# Varying a nanobody against a DUF1064 protein

The target was a DUF1064 domain-containing protein from Sphingomonadales: MNGHIHDSRKEARRCNDLHILQSAGAIIGLRNQPRYDFHIAGRPVRMGNGQCARVTLDFAYFEIPGERAVAEDVKGRSKLADSRDWPLRRAIFKALYPEIELREIR

The starting nanobody, numbered sequentially: QVQLQESGGGLVQPGGSLRLSCIASGRTFSIYIMGWFRQVPGKERTFVSGIDWDGDTTYYVNSVKGRFTISRDRAKNTVYLQMNSLKPEDTAVYYCAAFEWQPPPKYWGQGTQVTVSS

Here is the predicted structure of the unmutated complex.
């Protein structure tokens, strides 16, 4: 319970901060819970249940100026917020989306 | 890949209006944001306005808010910038831009000159 509450509070705080930045013109295209389906050589990477392997992050946007694509994952204080698969999914994400700067927000 | 074709630039007096158009072609299904940037010679290209391709959200730099209005016609793959109350400091080359989703490359038009002068 407390870990989820703290994770939700951190996400809410970050969401508020990002909306302030967007209102000020520092970022554009703010999106919650962006989903990135994994494809290799144009083919979906499918799990045993038939679903496409993916990562869902907390926020995505473009910075102004420079128009850098950013994706954020807000880390909770509890170790239960981190999954055992995250290091692998992070590595795959970085390999498939080198143009996106992944930021892990603590 | 996406190609962008701009039109609507020109010479106008202060206080006047212009409407820029940008037609997108190619693989437009992956466009996430379309918008406008402007550049004065010798300076970096700067953001002016943008619009979510599939949503209602619009974006403006503070210096143009209230004077410029961005809109789109998805059936024509076209984005518009209505520029009202133009000022000499709005003089620049205006570039249409498209930002793709997955992977997010950026595409640029060739630019259209807007000159605000007496």
């Amino acid at each position: 319970m407390n870990g989820h509450i703290h994770d939700s509070r951190k996400e809410a705080r970050r969401c508020n901060d990002l909306h302030i930045l967007q209102s000020a013109g520092a970022i554009i295209g703010l999106r919650n819970q962006p989903r990135y389906d994994f494809h290799i050589a144009g083919r979906p990477v499918r799990m045993g249940n038939g679903q496409c392997a993916r990562v869902t992050l907390d926020f995505a946007y473009f910075e102004i100026p420079g128009e850098r694509a950013v994706a954020e994952d807000v880390k909770g204080r509890s170790k239960l917020a981190d999954s055992r698969d995250w290091p692998l999914r992070r590595a795959i994400f970085k390999a498939l989306y080198p143009e996106i700067e992944l930021r892990e927000i603590r | 890949q996406v190609q962008l074709q701009e039109s609507g630039g020109g010479l106008v007096q202060p206080g006047g209006s212009l409407r820029l158009s940008c037609i997108a072609s190619g693989r437009t299904f992956s466009i996430y944001i379309m918008g406008w940037f402007r550049q004065v010679p010798g300076k970096e290209r700067t953001f002016v306005s943008g619009i979510d391709w599939d949503g209602d959200t619009t974006y403006y730099v503070n210096s143009v808010k209230g004077r410029f209005t961005i809109s789109r016609d998805r059936a024509k793959n076209t984005v518009y910038l209505q520029m009202n109350s133009l000022k000499p400091e709005d003089t620049a080359v205006y570039y249409c831009a498209a930002f793709e989703w997955q992977p997010p490359p950026k595409y640029w038009g060739q630019g259209t000159q807007v000159t605000v002068s007496s």

Every structure and outcome here reflects a computer model's view of the interface, not a laboratory measurement.

## Y59F

We begin in the nanobody's CDR2, where Y59 lay against target Q22 and I28 and hydrogen-bonded to the backbone of G29. The mutation Y59F was predicted to impair binding. Phenylalanine kept the packing but lost the bond, suggesting that the hydroxyl mattered. The starting design remained our reference.

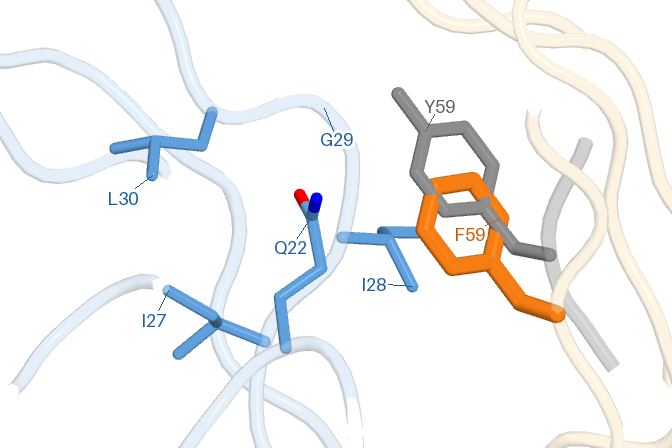
Y59F near target Q22, I28 and G29, with the old side chain gray, the new one orange and the target blue. Dashes in these pictures mark polar contacts in a single prediction; only those that persist from model to model count as bonds in the text.

## Y32D and Y59L

This variant paired Y59L with Y32D in CDR1, where Y32 also bonded to target G29 and touched R31 and F62. It was expected to be a far weaker binder. No reliable pose emerged; perhaps removing both tyrosines left that target loop unanchored.

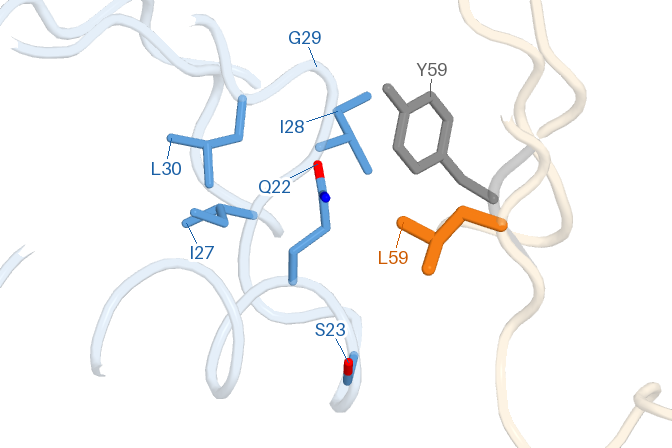
Y59L beside target Q22, I28 and G29.

## Y59F and P104E

Next, Y59F came with P104E, replacing a CDR3 proline nestled among target F62, A69, E99 and I100. Together they were expected to hurt badly, much more than Y59F alone. The model could not place the nanobody with confidence. Glutamate probably suited these mostly nonpolar surroundings poorly, especially with the target's acidic E99 nearby.

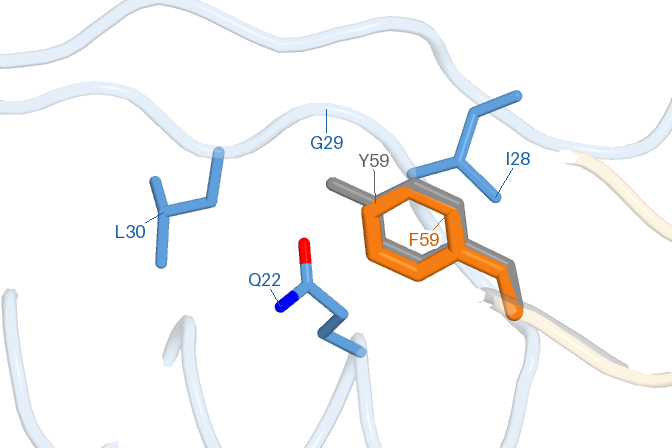
Y59F overlaid on the reference pose, near target Q22, I28 and G29.

## Y32F and Y59Q

Both tyrosines bonded to target G29 changed here, through Y32F and Y59Q. The prediction was weaker binding. Q59 bonded to the backbone of target Q22 and I27 instead, while F32 only packed. Those new bonds apparently did not compensate for losing both links to G29.

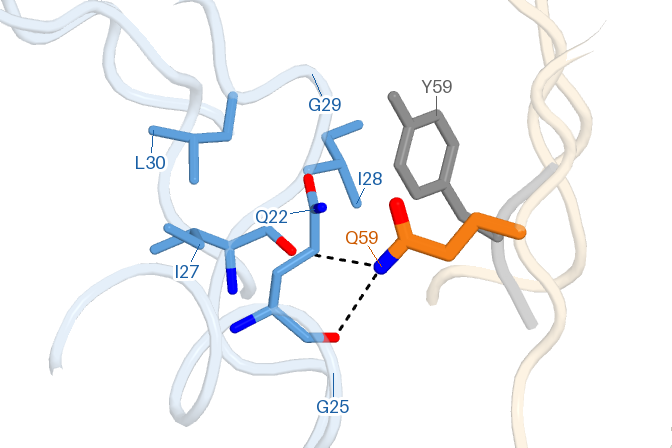
Y59Q with target Q22, I27, I28 and G29.

## P105R

In CDR3, P105R replaced a proline with no persistent target contact. It was predicted to improve binding, and this variant became the reference. The arginine made no lasting contact either, so the contacts did not explain the gain.

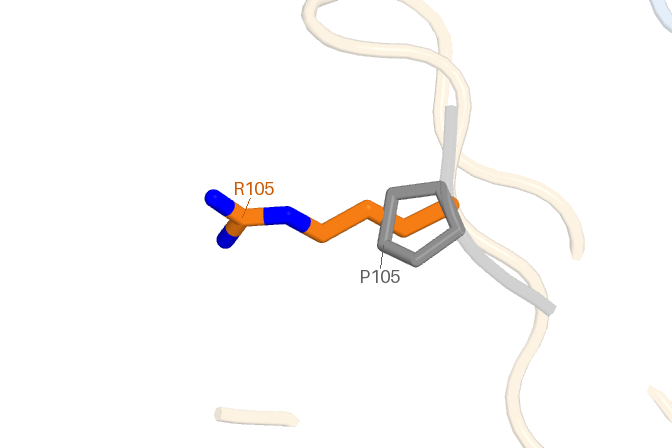
P105R, with no target residue close enough to draw.

## Y59W and F99Y

Y59W enlarged the residue bonded to target G29, while F99Y added a hydroxyl to a CDR3 ring resting on target F62 and E67. This variant was expected to bind far more weakly. W59 bonded to target Q22 instead of G29, Y99 added a contact with target I28, and nearby packing shifted. Either mutation could have been responsible.

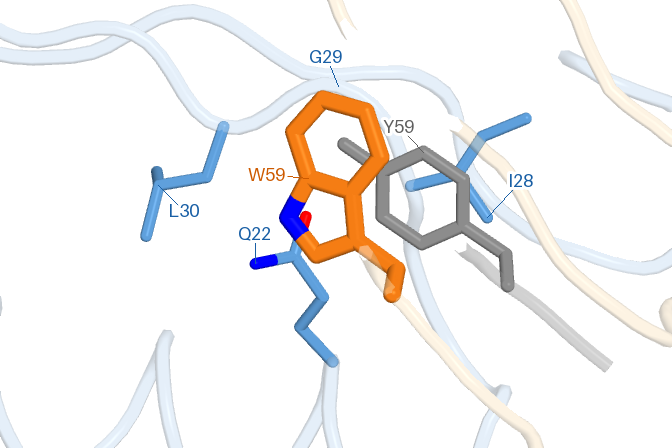
Y59W alongside target Q22, I28 and G29.

## D54E

D54E lengthened an acidic CDR2 side chain that had no regular partner on the target. Predicted binding was essentially unchanged. Glutamate found no partner either, and the reference stayed.

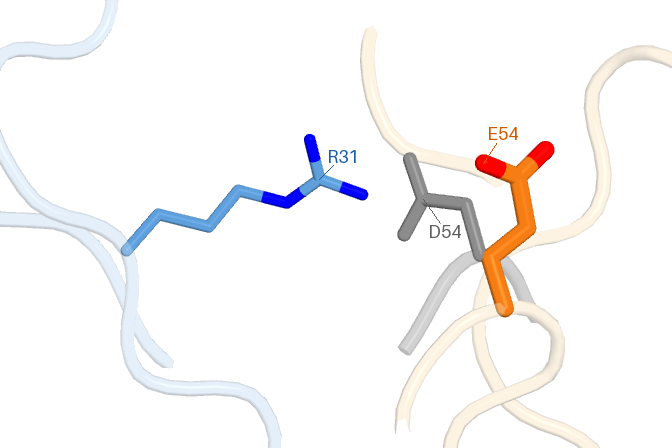
D54E in the vicinity of target R31.

## D54Y and K106Y

D54Y changed that same position, and K106Y replaced a CDR3 lysine bonded to the backbone of target E67. The pair was expected to hurt. Y54 remained out of contact, while Y106 kept the bond and packed against target F62 and E67. Losing a positive charge near E67 might have been the cost, though neither mutation was tested alone.

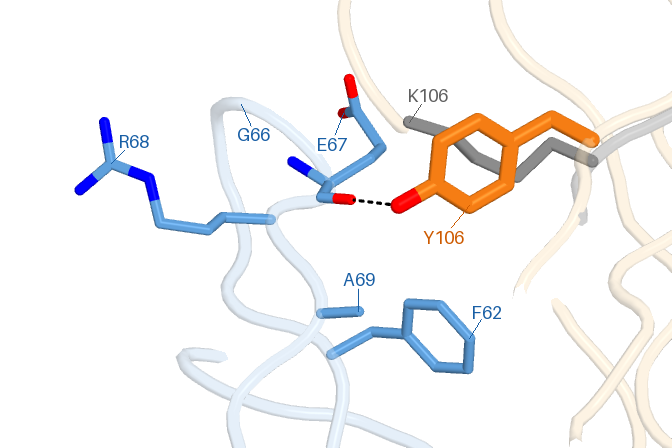
K106Y near target F62, E67 and A69.

## P103Y and P104G

Two CDR3 prolines were replaced together by P103Y and P104G. P103 had only grazed target Y97 and E99, whereas P104 sat against target F62, A69, E99 and I100.

The variant was expected to be a stronger binder and became the reference. Y103 packed against target Y97, G104 scarcely met the proline's former partners, and the nanobody's F99 reached target I28. Meanwhile, its W101 lost target A60, and its Q102 lost target R35 and Y36. A more flexible loop may have settled more favorably, but we cannot credit either mutation separately.

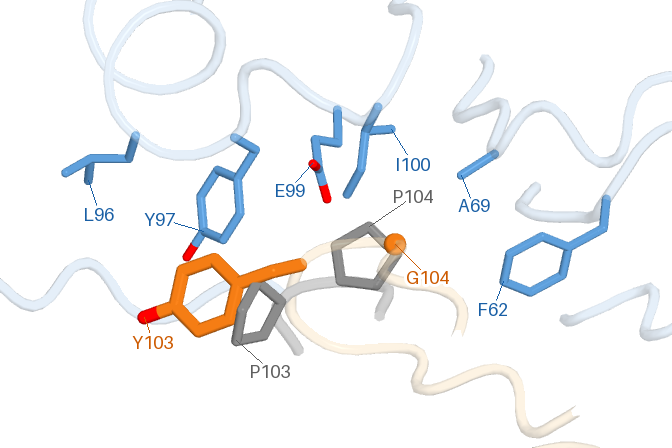
P103Y and P104G among target F62, A69, Y97, E99 and I100.

## I33M

Back in CDR1, I33 touched target I28, G29 and F62. Exchanging it through I33M was predicted to impair binding. Methionine retained only I28, so the compact, branched isoleucine probably fitted this spot better.

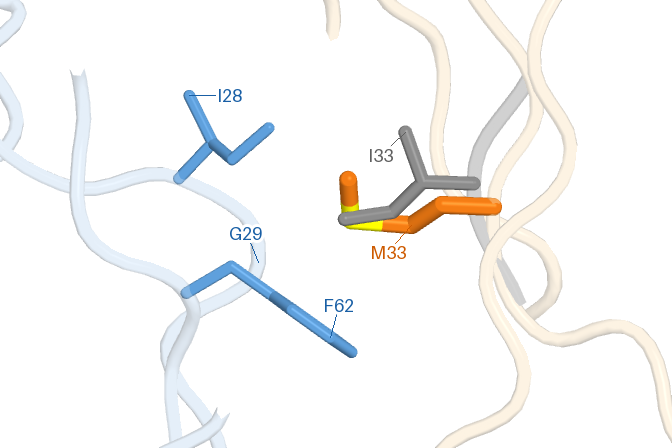
I33M facing target I28, G29 and F62.

## R105Q

In the current reference, R105 formed a salt bridge with target E99. R105Q removed its charge, and was expected neither to help nor to hurt. Glutamine merely brushed E99, suggesting that the bridge contributed little. Arginine stayed.

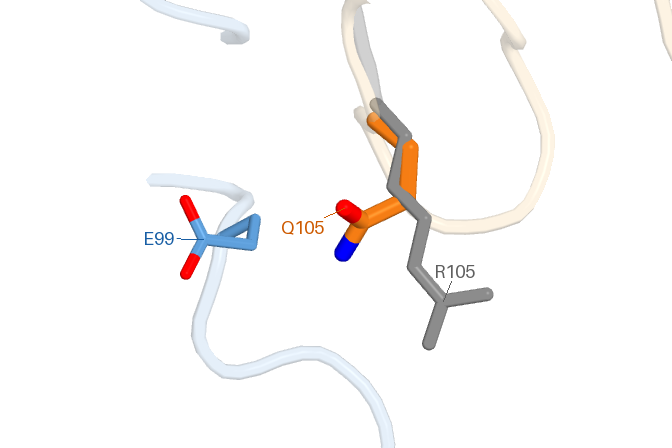
R105Q next to target E99.

## Y32M and Y103S

Y32M removed the tyrosine touching target G29, R31 and F62, and Y103S removed the one against target Y97. The variant was predicted to bind about as well as the reference, which we kept. M32 packed on G29 and R31 without a hydrogen bond, and S103 made only glancing contacts. The nanobody's Q102 regained target R35 and Y36, possibly offsetting the losses.

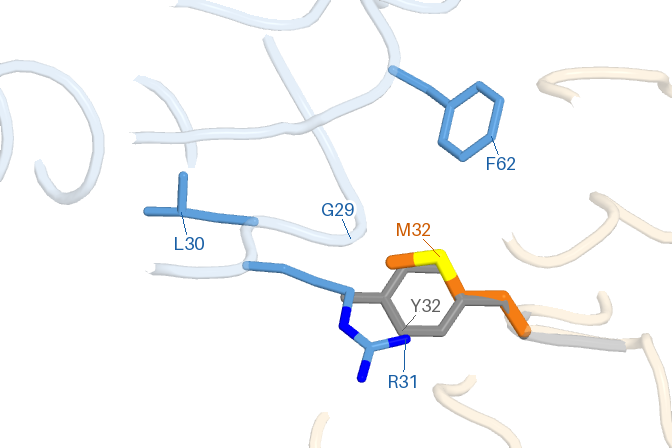
Y32M near target G29, R31 and F62.

## Y32F

On its own, Y32F removed just the hydroxyl from the residue bonded to target G29. It made little difference to predicted binding and was not retained. F32 still packed against target G29, R31 and F62, so the bond seemed dispensable here. In hindsight, that made Y59Q the likelier problem in the earlier pairing.

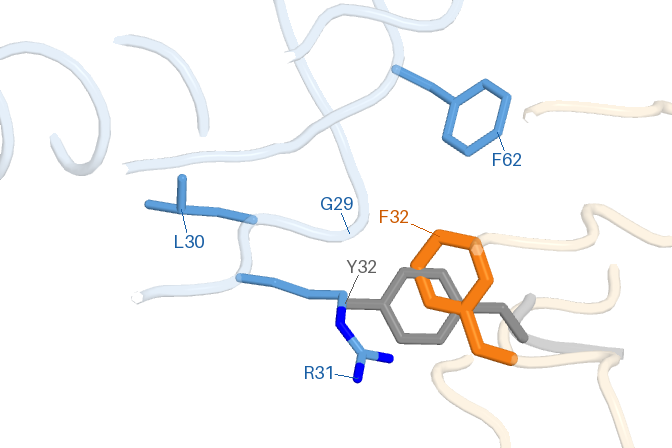
Y32F against target G29, R31 and F62.

## Y32F and F99Y

Now Y32F was joined by F99Y, at the ring touching target I28, F62 and E67. This combination was predicted to impair binding severely. Y99 kept those neighbors, but F32 only skimmed target R31. Since Y32F alone was tolerated, suspicion fell on F99Y, whose hydroxyl may have been hard to accommodate against a largely hydrophobic patch.

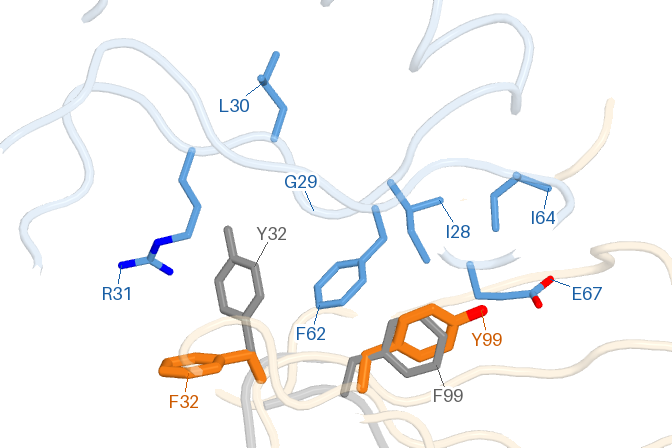
Y32F and F99Y with target I28, R31, F62 and E67.

## R105Y

R105Y put an aromatic ring in place of the arginine paired with target E99. The variant was expected to be neither a stronger nor a weaker binder. Y105 packed against E99, while the nanobody's Y32 lost target R31. Again the charge looked optional, and the reference was unchanged.

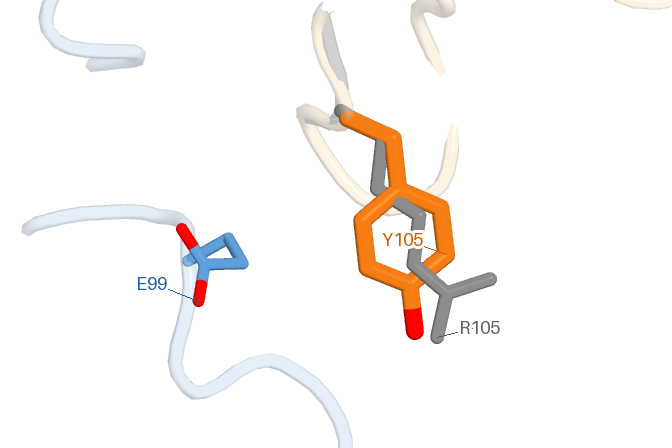
R105Y beside target E99.

## Y32F and F99D

Here Y32F accompanied F99D, which replaced the ring against target I28, F62 and E67 with a short acid. The variant was expected to be a much weaker binder. No dependable pose was found. Aspartate presumably sacrificed hydrophobic packing and brought a like charge close to target E67.

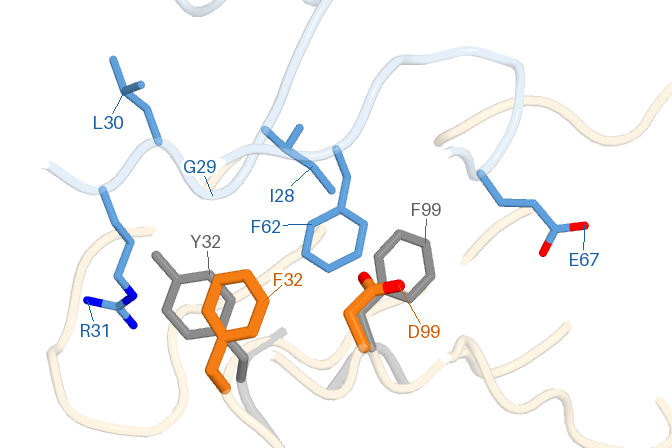
Y32F and F99D around target I28, G29, F62 and E67.

## S30I and W101A

S30I altered a CDR1 serine without consistent target contacts, and W101A removed a CDR3 indole resting on target R31 and Y36. Together they were predicted to improve binding, and both were kept. I30 stayed out of contact, A101 hydrogen-bonded through its backbone to target R31, and the nanobody's R105 added packing against target E99. Less bulk may have let the loop sit better, although the two mutations were never separated.

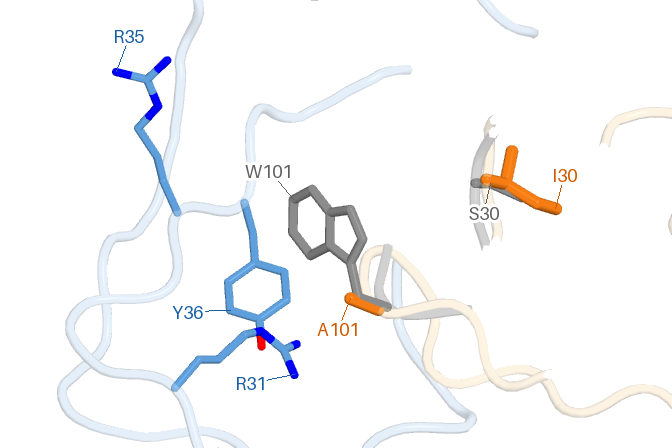
S30I and W101A, with target R31, R35 and Y36.

## What this target wants

That variant was the best overall, carrying S30I, W101A, P103Y, P104G and P105R. It had a confidently modelled interface and was expected to be a far stronger binder than the starting design.

Its sequence: QVQLQESGGGLVQPGGSLRLSCIASGRTFIIYIMGWFRQVPGKERTFVSGIDWDGDTTYYVNSVKGRFTISRDRAKNTVYLQMNSLKPEDTAVYYCAAFEAQYGRKYWGQGTQVTVSS

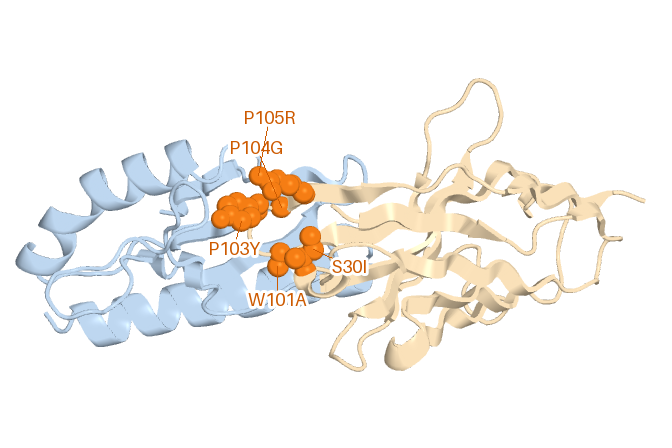
The final complex, with the target pale blue, the nanobody pale orange and its mutated side chains as orange spheres.

The predictions favored hydrophobic cover for target I28 and F62, supplied by the nanobody's branched I33 and aromatic F99, with framework F47 against target I28 and I64. They also favored tyrosine at binder position 59, bonded to the target's G29 backbone. Every variant that replaced Y59 or F99 was expected to hurt, whereas position 32 tolerated phenylalanine.

Along CDR3, the favored arrangement had small residues at 101 and 104, Q102 and Y103 against target Y97, and K106 at target E67, although none of these was tested alone. At 105, arginine was preferred to proline, and glutamine or tyrosine later served about as well.

What should we avoid? The predictions argued against methionine at 33, a hydroxyl or acid at 99, glutamate at 104, and giving up the bond between the nanobody's Y59 and the target's G29.